A phenylalanine juts from a helix on a winged helix-turn-helix transcriptional regulator from a Candidatus Aenigmatarchaeota archaeon. Its ring, with an isoleucine and a histidine farther along the helix, marks the target site for an 86-residue minibinder. All structures here are computed, and every verdict on binding is a prediction from a modeled interface score, not a measurement.

Target: MEGREKEIILELLSKEKGGLTIQEISRLGKMSRFTATIYIHELLGEGKVVERKIGAYRLFKLKEKKS

Starting binder: GPSPEDEAVEDFIAEIAGEMLRRAKKSRRLREYVREFIRAFEKGAKDLKEIAKVFVEIYDKEPEFAEFIREQGKEDRVEEVRKKAQ

At the start, binder E10, I13 and A14 (helix 1), F41 (helix 2) and I51 (helix 3) surround target F34. Binder D11 forms a salt bridge with target R33, and binder E15 rests against target H41. Each mutant is compared with its parent, the best design so far.

## Mutant 1: I38V, F41Y

With I38V and F41Y in helix 2, the mutant is superior by the score. Binder I38 rested against target I38, while the shorter valine only grazes that residue and target F34. The tyrosine adds a hydroxyl and keeps the old ring's contacts with target S32 and F34. These contacts don't explain the gain. Both substitutions carry forward.

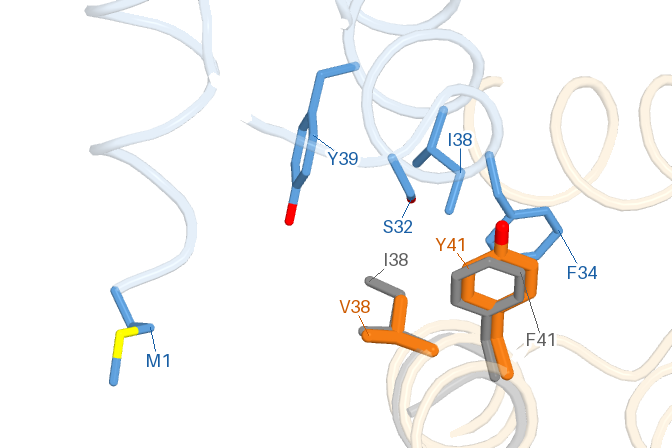
F41Y and I38V near target S32, F34 and I38, with old side chains gray, new ones orange and target residues blue. Here and below, any dashes link polar atoms that lie close in one sampled model; the description keeps to bonds found in a majority of the models.

## Mutant 2: E7R, E19Q, K25P, I51L

E7R, E19Q, K25P and I51L together are superior by the score. Binder L51 keeps the hydrophobic contact with target F34, Q19 now brushes target H41, and loop position 25 has no stable contact in parent or mutant. Binder R7 puts a like charge beside target R33, and E10 leaves target F34. New links may offset this: binder R22 hydrogen-bonds to the backbone of target G45, and R31 pairs with target E2. All four substitutions stay.

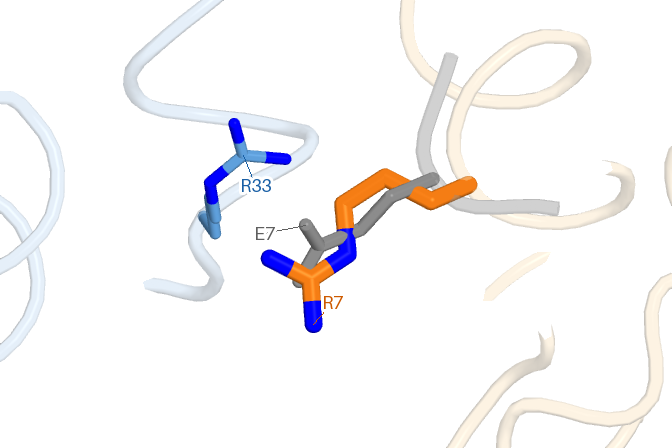
E7R beside target R33.

## Mutant 3: L30F, A45G, D47N

By the score, the mutant carrying L30F, A45G and D47N is far superior. None of these positions, in helix 2 and the following loop, holds a target contact before or after, so the effect is probably indirect. Binder E15 and Q19 now hydrogen-bond to target H41, and R22 lies against its ring. The links just gained to target G45 and E2 disappear, as does binder Y41's contact with target S32. This becomes the parent.

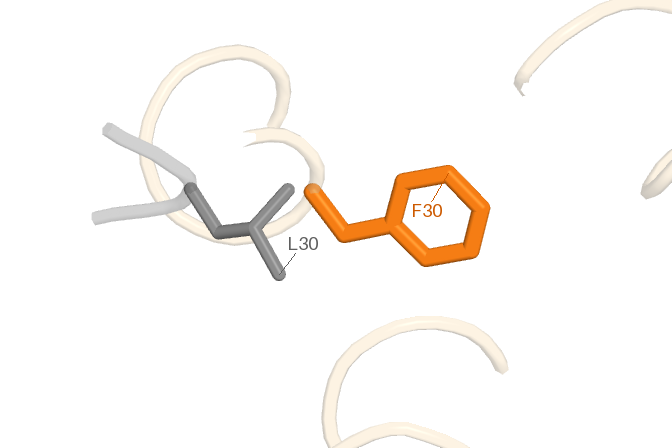
L30F, with no target residue close enough to draw.

## Mutant 4: A14R, L21F, R22A

A14R, L21F and R22A, all in helix 1, make a mutant that is far inferior by the score. It has no reliable modeled pose. In the parent, A14 fits against target F34 and T37, L21 against target Y39 and E42, and R22 against target H41 and L44. Arginine may be too large for the alanine's place, though any of the three could contribute.

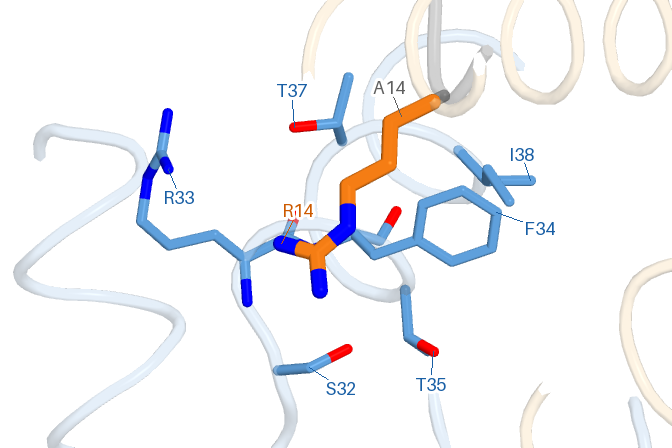
A14R laid onto the parent's pose, near target F34, T37 and I38.

## Mutant 5: G18N, R22H, K46Q

The combination of G18N, R22H and K46Q is far inferior by the score, and its placement on the target is uncertain. In the parent, helix 1's G18 skims target I38 and H41, so a side chain there may crowd the target helix. Histidine also lacks the reach of binder R22, while the loop's K46 only grazed target S32.

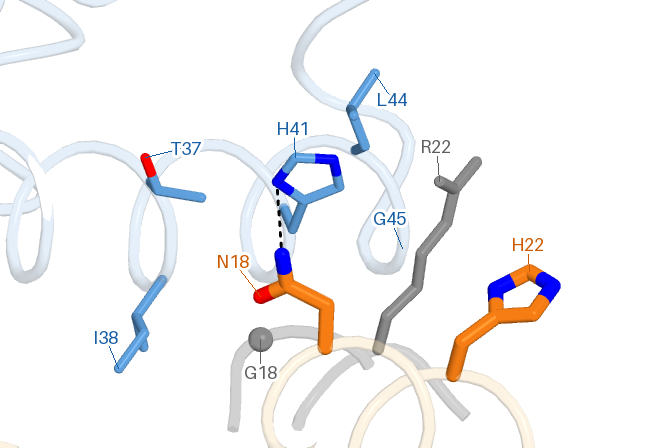
G18N and R22H near target I38, H41 and L44.

## Mutant 6: A14V, L21R, R35H, E42D

A14V, L21R, R35H and E42D leave the design far inferior by the score. Binder V14 still meets target F34 and T37, and R21 gains a salt bridge to target E42. Helix 2, however, loses its salt bridges from R31 to target E42 and from R35 to target E2. Binder E42 hydrogen-bonded to target S32 and T35, whereas the shorter aspartate just brushes the serine. These polar losses may outweigh the new pair.

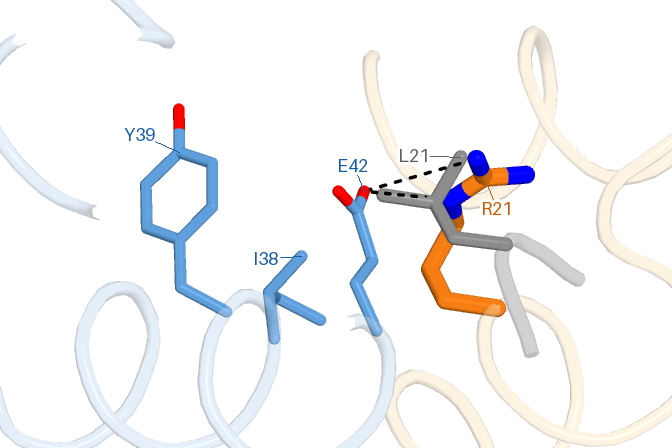
L21R near target I38, Y39 and E42.

## Mutant 7: G18M, R22Y, R31A, L51K

With G18M, R22Y, R31A and L51K, the result is far inferior by the score. No dependable pose emerges, and there are several suspects. Methionine adds bulk where glycine allowed a close approach, tyrosine replaces the flexible arginine along target H41, alanine cannot pair with target E42, and lysine brings a charge to the hydrophobic cluster around target F34.

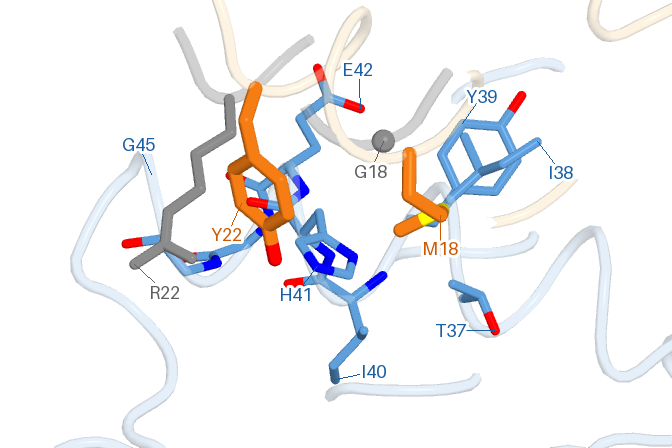
R22Y and G18M laid onto the parent's pose, near target I38, H41 and L44.

## Mutant 8: A14L, E42D

The pair A14L and E42D is far inferior by the score. Leucine keeps the alanine's contacts and also reaches target I38, but binder A17 loses its contact there, and E15 and Q19 lose their hydrogen bonds to target H41. The extra bulk may shift helix 1. Binder D42 bonds to target T35 but not S32, so either substitution could be costly.

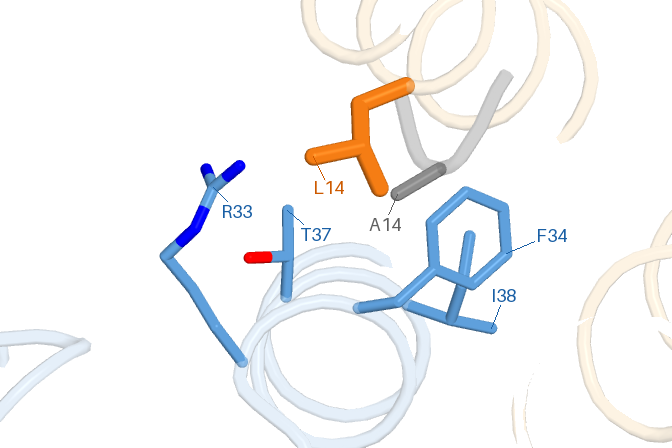
A14L among target R33, F34, T37 and I38.

## Mutant 9: Q19H, K46R

Q19H with K46R is inferior by the score. Binder R46 sits more fully against target S32 than lysine did. In helix 1, though, H19 merely grazes target H41, where glutamine made a hydrogen bond. Binder E15 loses its bond to that histidine too, and R22 leaves target H41 and L44. The loop contact seems a poor trade.

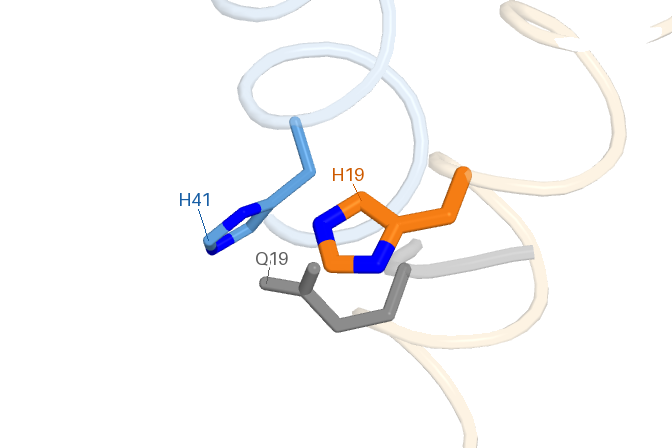
Q19H beside target H41.

## Mutant 10: R7E, D11E, R35N

By the score, R7E, D11E and R35N give an inferior design. Binder E7 removes the like charge near target R33, but the lengthened acid at position 11 switches its salt bridge from target R33 to R58. Binder N35 gives up the pairing with target E2, and E15, Q19 and R22 lose their hold on target H41. Easing the repulsion apparently doesn't cover these losses.

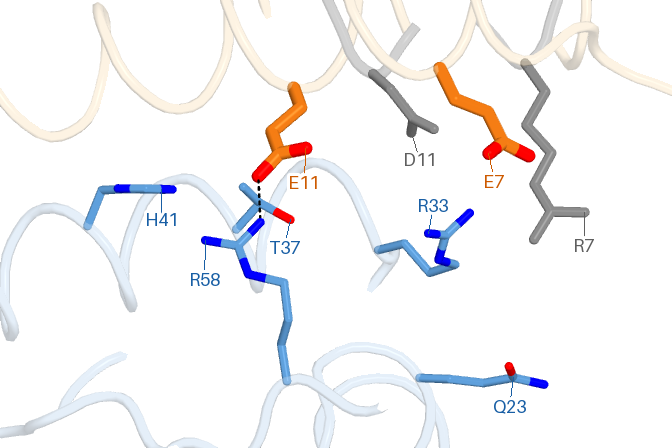
D11E and R7E with target R33, H41 and R58.

## Mutant 11: I13F, R22E, E42Y

The mutant with I13F, R22E and E42Y is far inferior by the score and cannot be placed reliably. The parent's contacts suggest why. Phenylalanine enlarges a residue already touching target F34, glutamate reverses the charge beside target H41 and L44, and tyrosine puts a bulky ring where a carboxylate bonded to target S32 and T35.

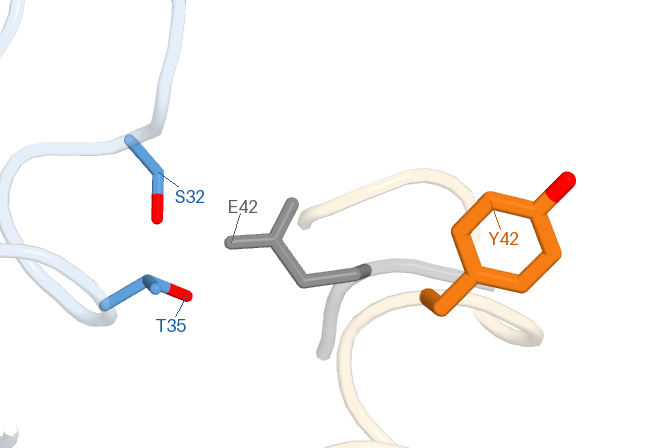
E42Y laid onto the parent's pose, near target S32 and T35.

## Mutant 12: G18W, L21M, E42H

G18W, L21M and E42H prove far inferior by the score, with no trustworthy pose. Tryptophan probably cannot fit where glycine approached target I38 and H41. The accompanying changes alter side chains that met target Y39 and E42 and bonded to target S32 and T35, so the blame may be shared.

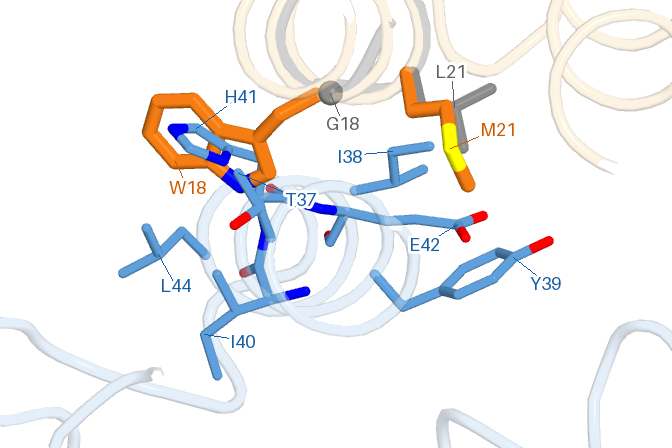
G18W and L21M laid onto the parent's pose, near target I38, Y39, H41 and E42.

## Mutant 13: Y41F, L51Y

Combining Y41F and L51Y is inferior by the score. Both positions still touch target F34, and binder F41 also meets target S32. Yet binder F37 loses target F34, V34 loses target I38, and L21 loses target Y39, while R22 gains a salt bridge to target E51. A larger ring on helix 3 may disturb its neighbors' packing.

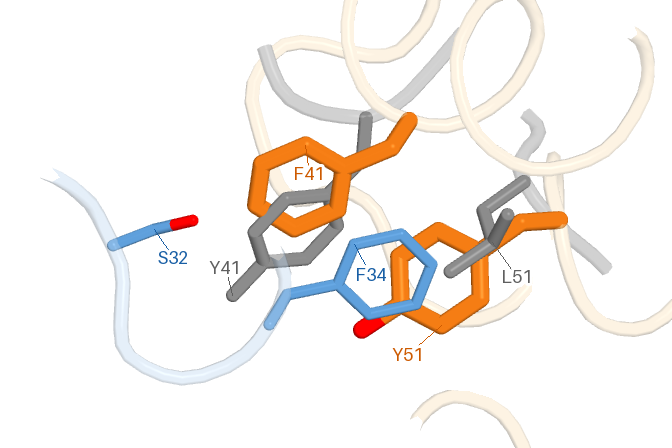
Y41F and L51Y near target S32 and F34.

## Mutant 14: R22K, Y41A, K46M

R22K, Y41A and K46M yield a mutant inferior to the parent by the score. Binder K22 keeps target H41 but trades target L44 for G45. Binder A41 still touches target F34, now joined by M46, though a methyl group offers much less surface than a ring. Lost hydrogen bonds, from binder Q19 to target H41 and binder E42 to target S32, may also matter.

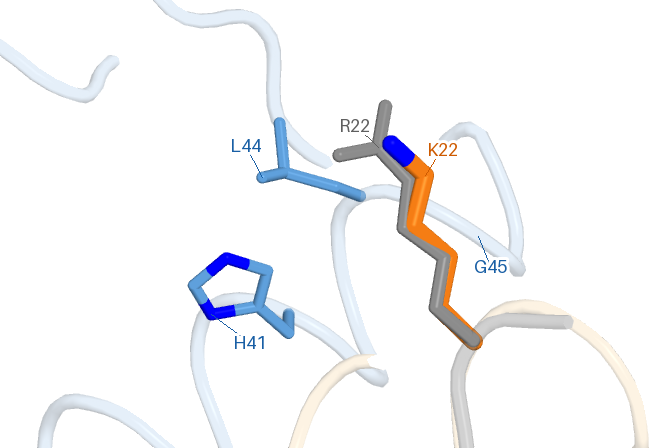
R22K near target H41, L44 and G45.

## Mutant 15: A14R, E15R, F37H

With A14R, E15R and F37H, the design is far inferior by the score, and its pose is unresolved. Binder A14 and F37 gave target F34 nonpolar neighbors, and E15 hydrogen-bonded to target H41. The new side chains probably make that cluster too polar and crowded, while adding positive charge near target R33.

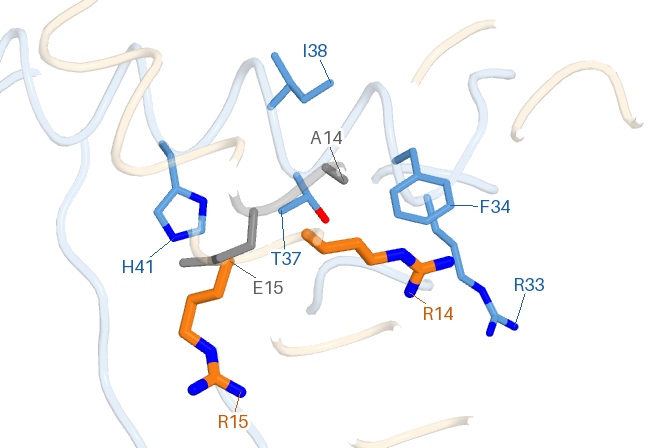
A14R and E15R near target R33, F34 and H41.

## Mutant 16: R22M, R31E

The R22M and R31E mutant is inferior by the score. Methionine lies against target E42 and G45 instead of H41 and L44, and binder E15 and Q19 stop bonding to target H41. The charge reversal at binder position 31 removes a salt bridge to target E42. Binder K26 takes over that pairing, seemingly without making up the difference.

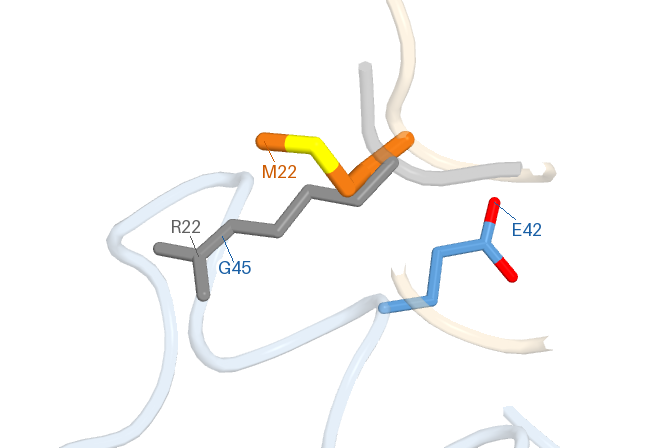
R22M near target E42 and G45, with the parent laid onto the new pose.

## Mutant 17: F37L, V38W

F37L and V38W, neighbors in helix 2, are together superior by the score. Binder V38 only skimmed target F34, T35, I38 and Y39. Tryptophan presses against target F34 and hydrogen-bonds to target T35, a double role that suits its broad ring and NH group. Binder L37 touches target F34 more lightly than phenylalanine did and may make room. Binder Q19 also settles against target H41, while L21 leaves target Y39. Both substitutions are kept.

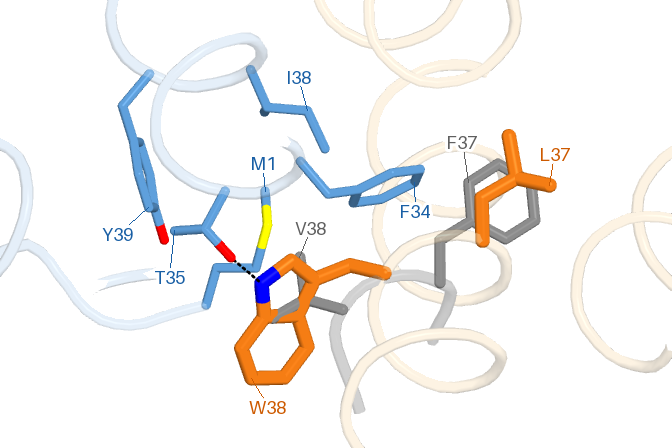
V38W and F37L near target F34, T35 and I38.

## Mutant 18: A14V, R35V, Y41R

Against this parent, A14V, R35V and Y41R are far inferior by the score. Binder V14 still meets target F34 and T37, R41 still meets target F34, and position 35 has no stable contact either way. Despite some new contacts elsewhere, binder I13 loses target F34, A17 loses target I38, and E15 loses its bond to target H41. The branched valine may displace helix 1, and arginine may be a poorer partner than tyrosine for the target's ring.

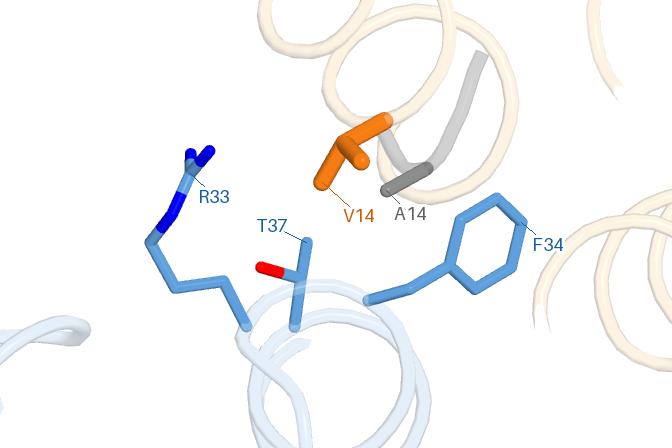
A14V near target R33, F34 and T37.

## What the target wants

The best design is mutant 17, far superior to the start by the score, with a confidently predicted interface. It carries E7R, E19Q, K25P, L30F, F37L, I38W, F41Y, A45G, D47N and I51L.

Final binder: GPSPEDRAVEDFIAEIAGQMLRRAPKSRRFREYVRELWRAYEKGGKNLKELAKVFVEIYDKEPEFAEFIREQGKEDRVEEVRKKAQ

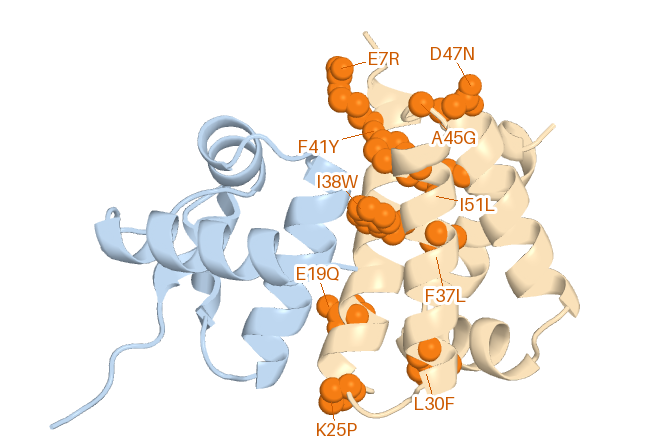
The final complex, with the target pale blue, the binder pale orange and side chains that differ from the start as orange spheres.

The predictions favor a hydrophobic cradle for target F34, built from binder I13, A14, W38, Y41 and L51, with binder A17 and V34 covering target I38. Around it they favor well-matched polar partners. Binder E15 and Q19 hydrogen-bond to target H41, with binder R22 lying alongside. Binder E42 bonds to target S32 and T35, and W38 shares the threonine. Salt bridges join binder D11 to target R33, E15 to target R58, and R31 to target E42.

They also favor keeping binder A14 and G18 small and binder E42 a glutamate, since every mutant that changes one of these is far inferior by the score. No substitution is tested alone, so these rules remain inferences. For predicted binding, the things to avoid are bulk where helix 1 runs closest to the target, new charges in the cradle, and changes that cost the hydrogen bonds to target H41.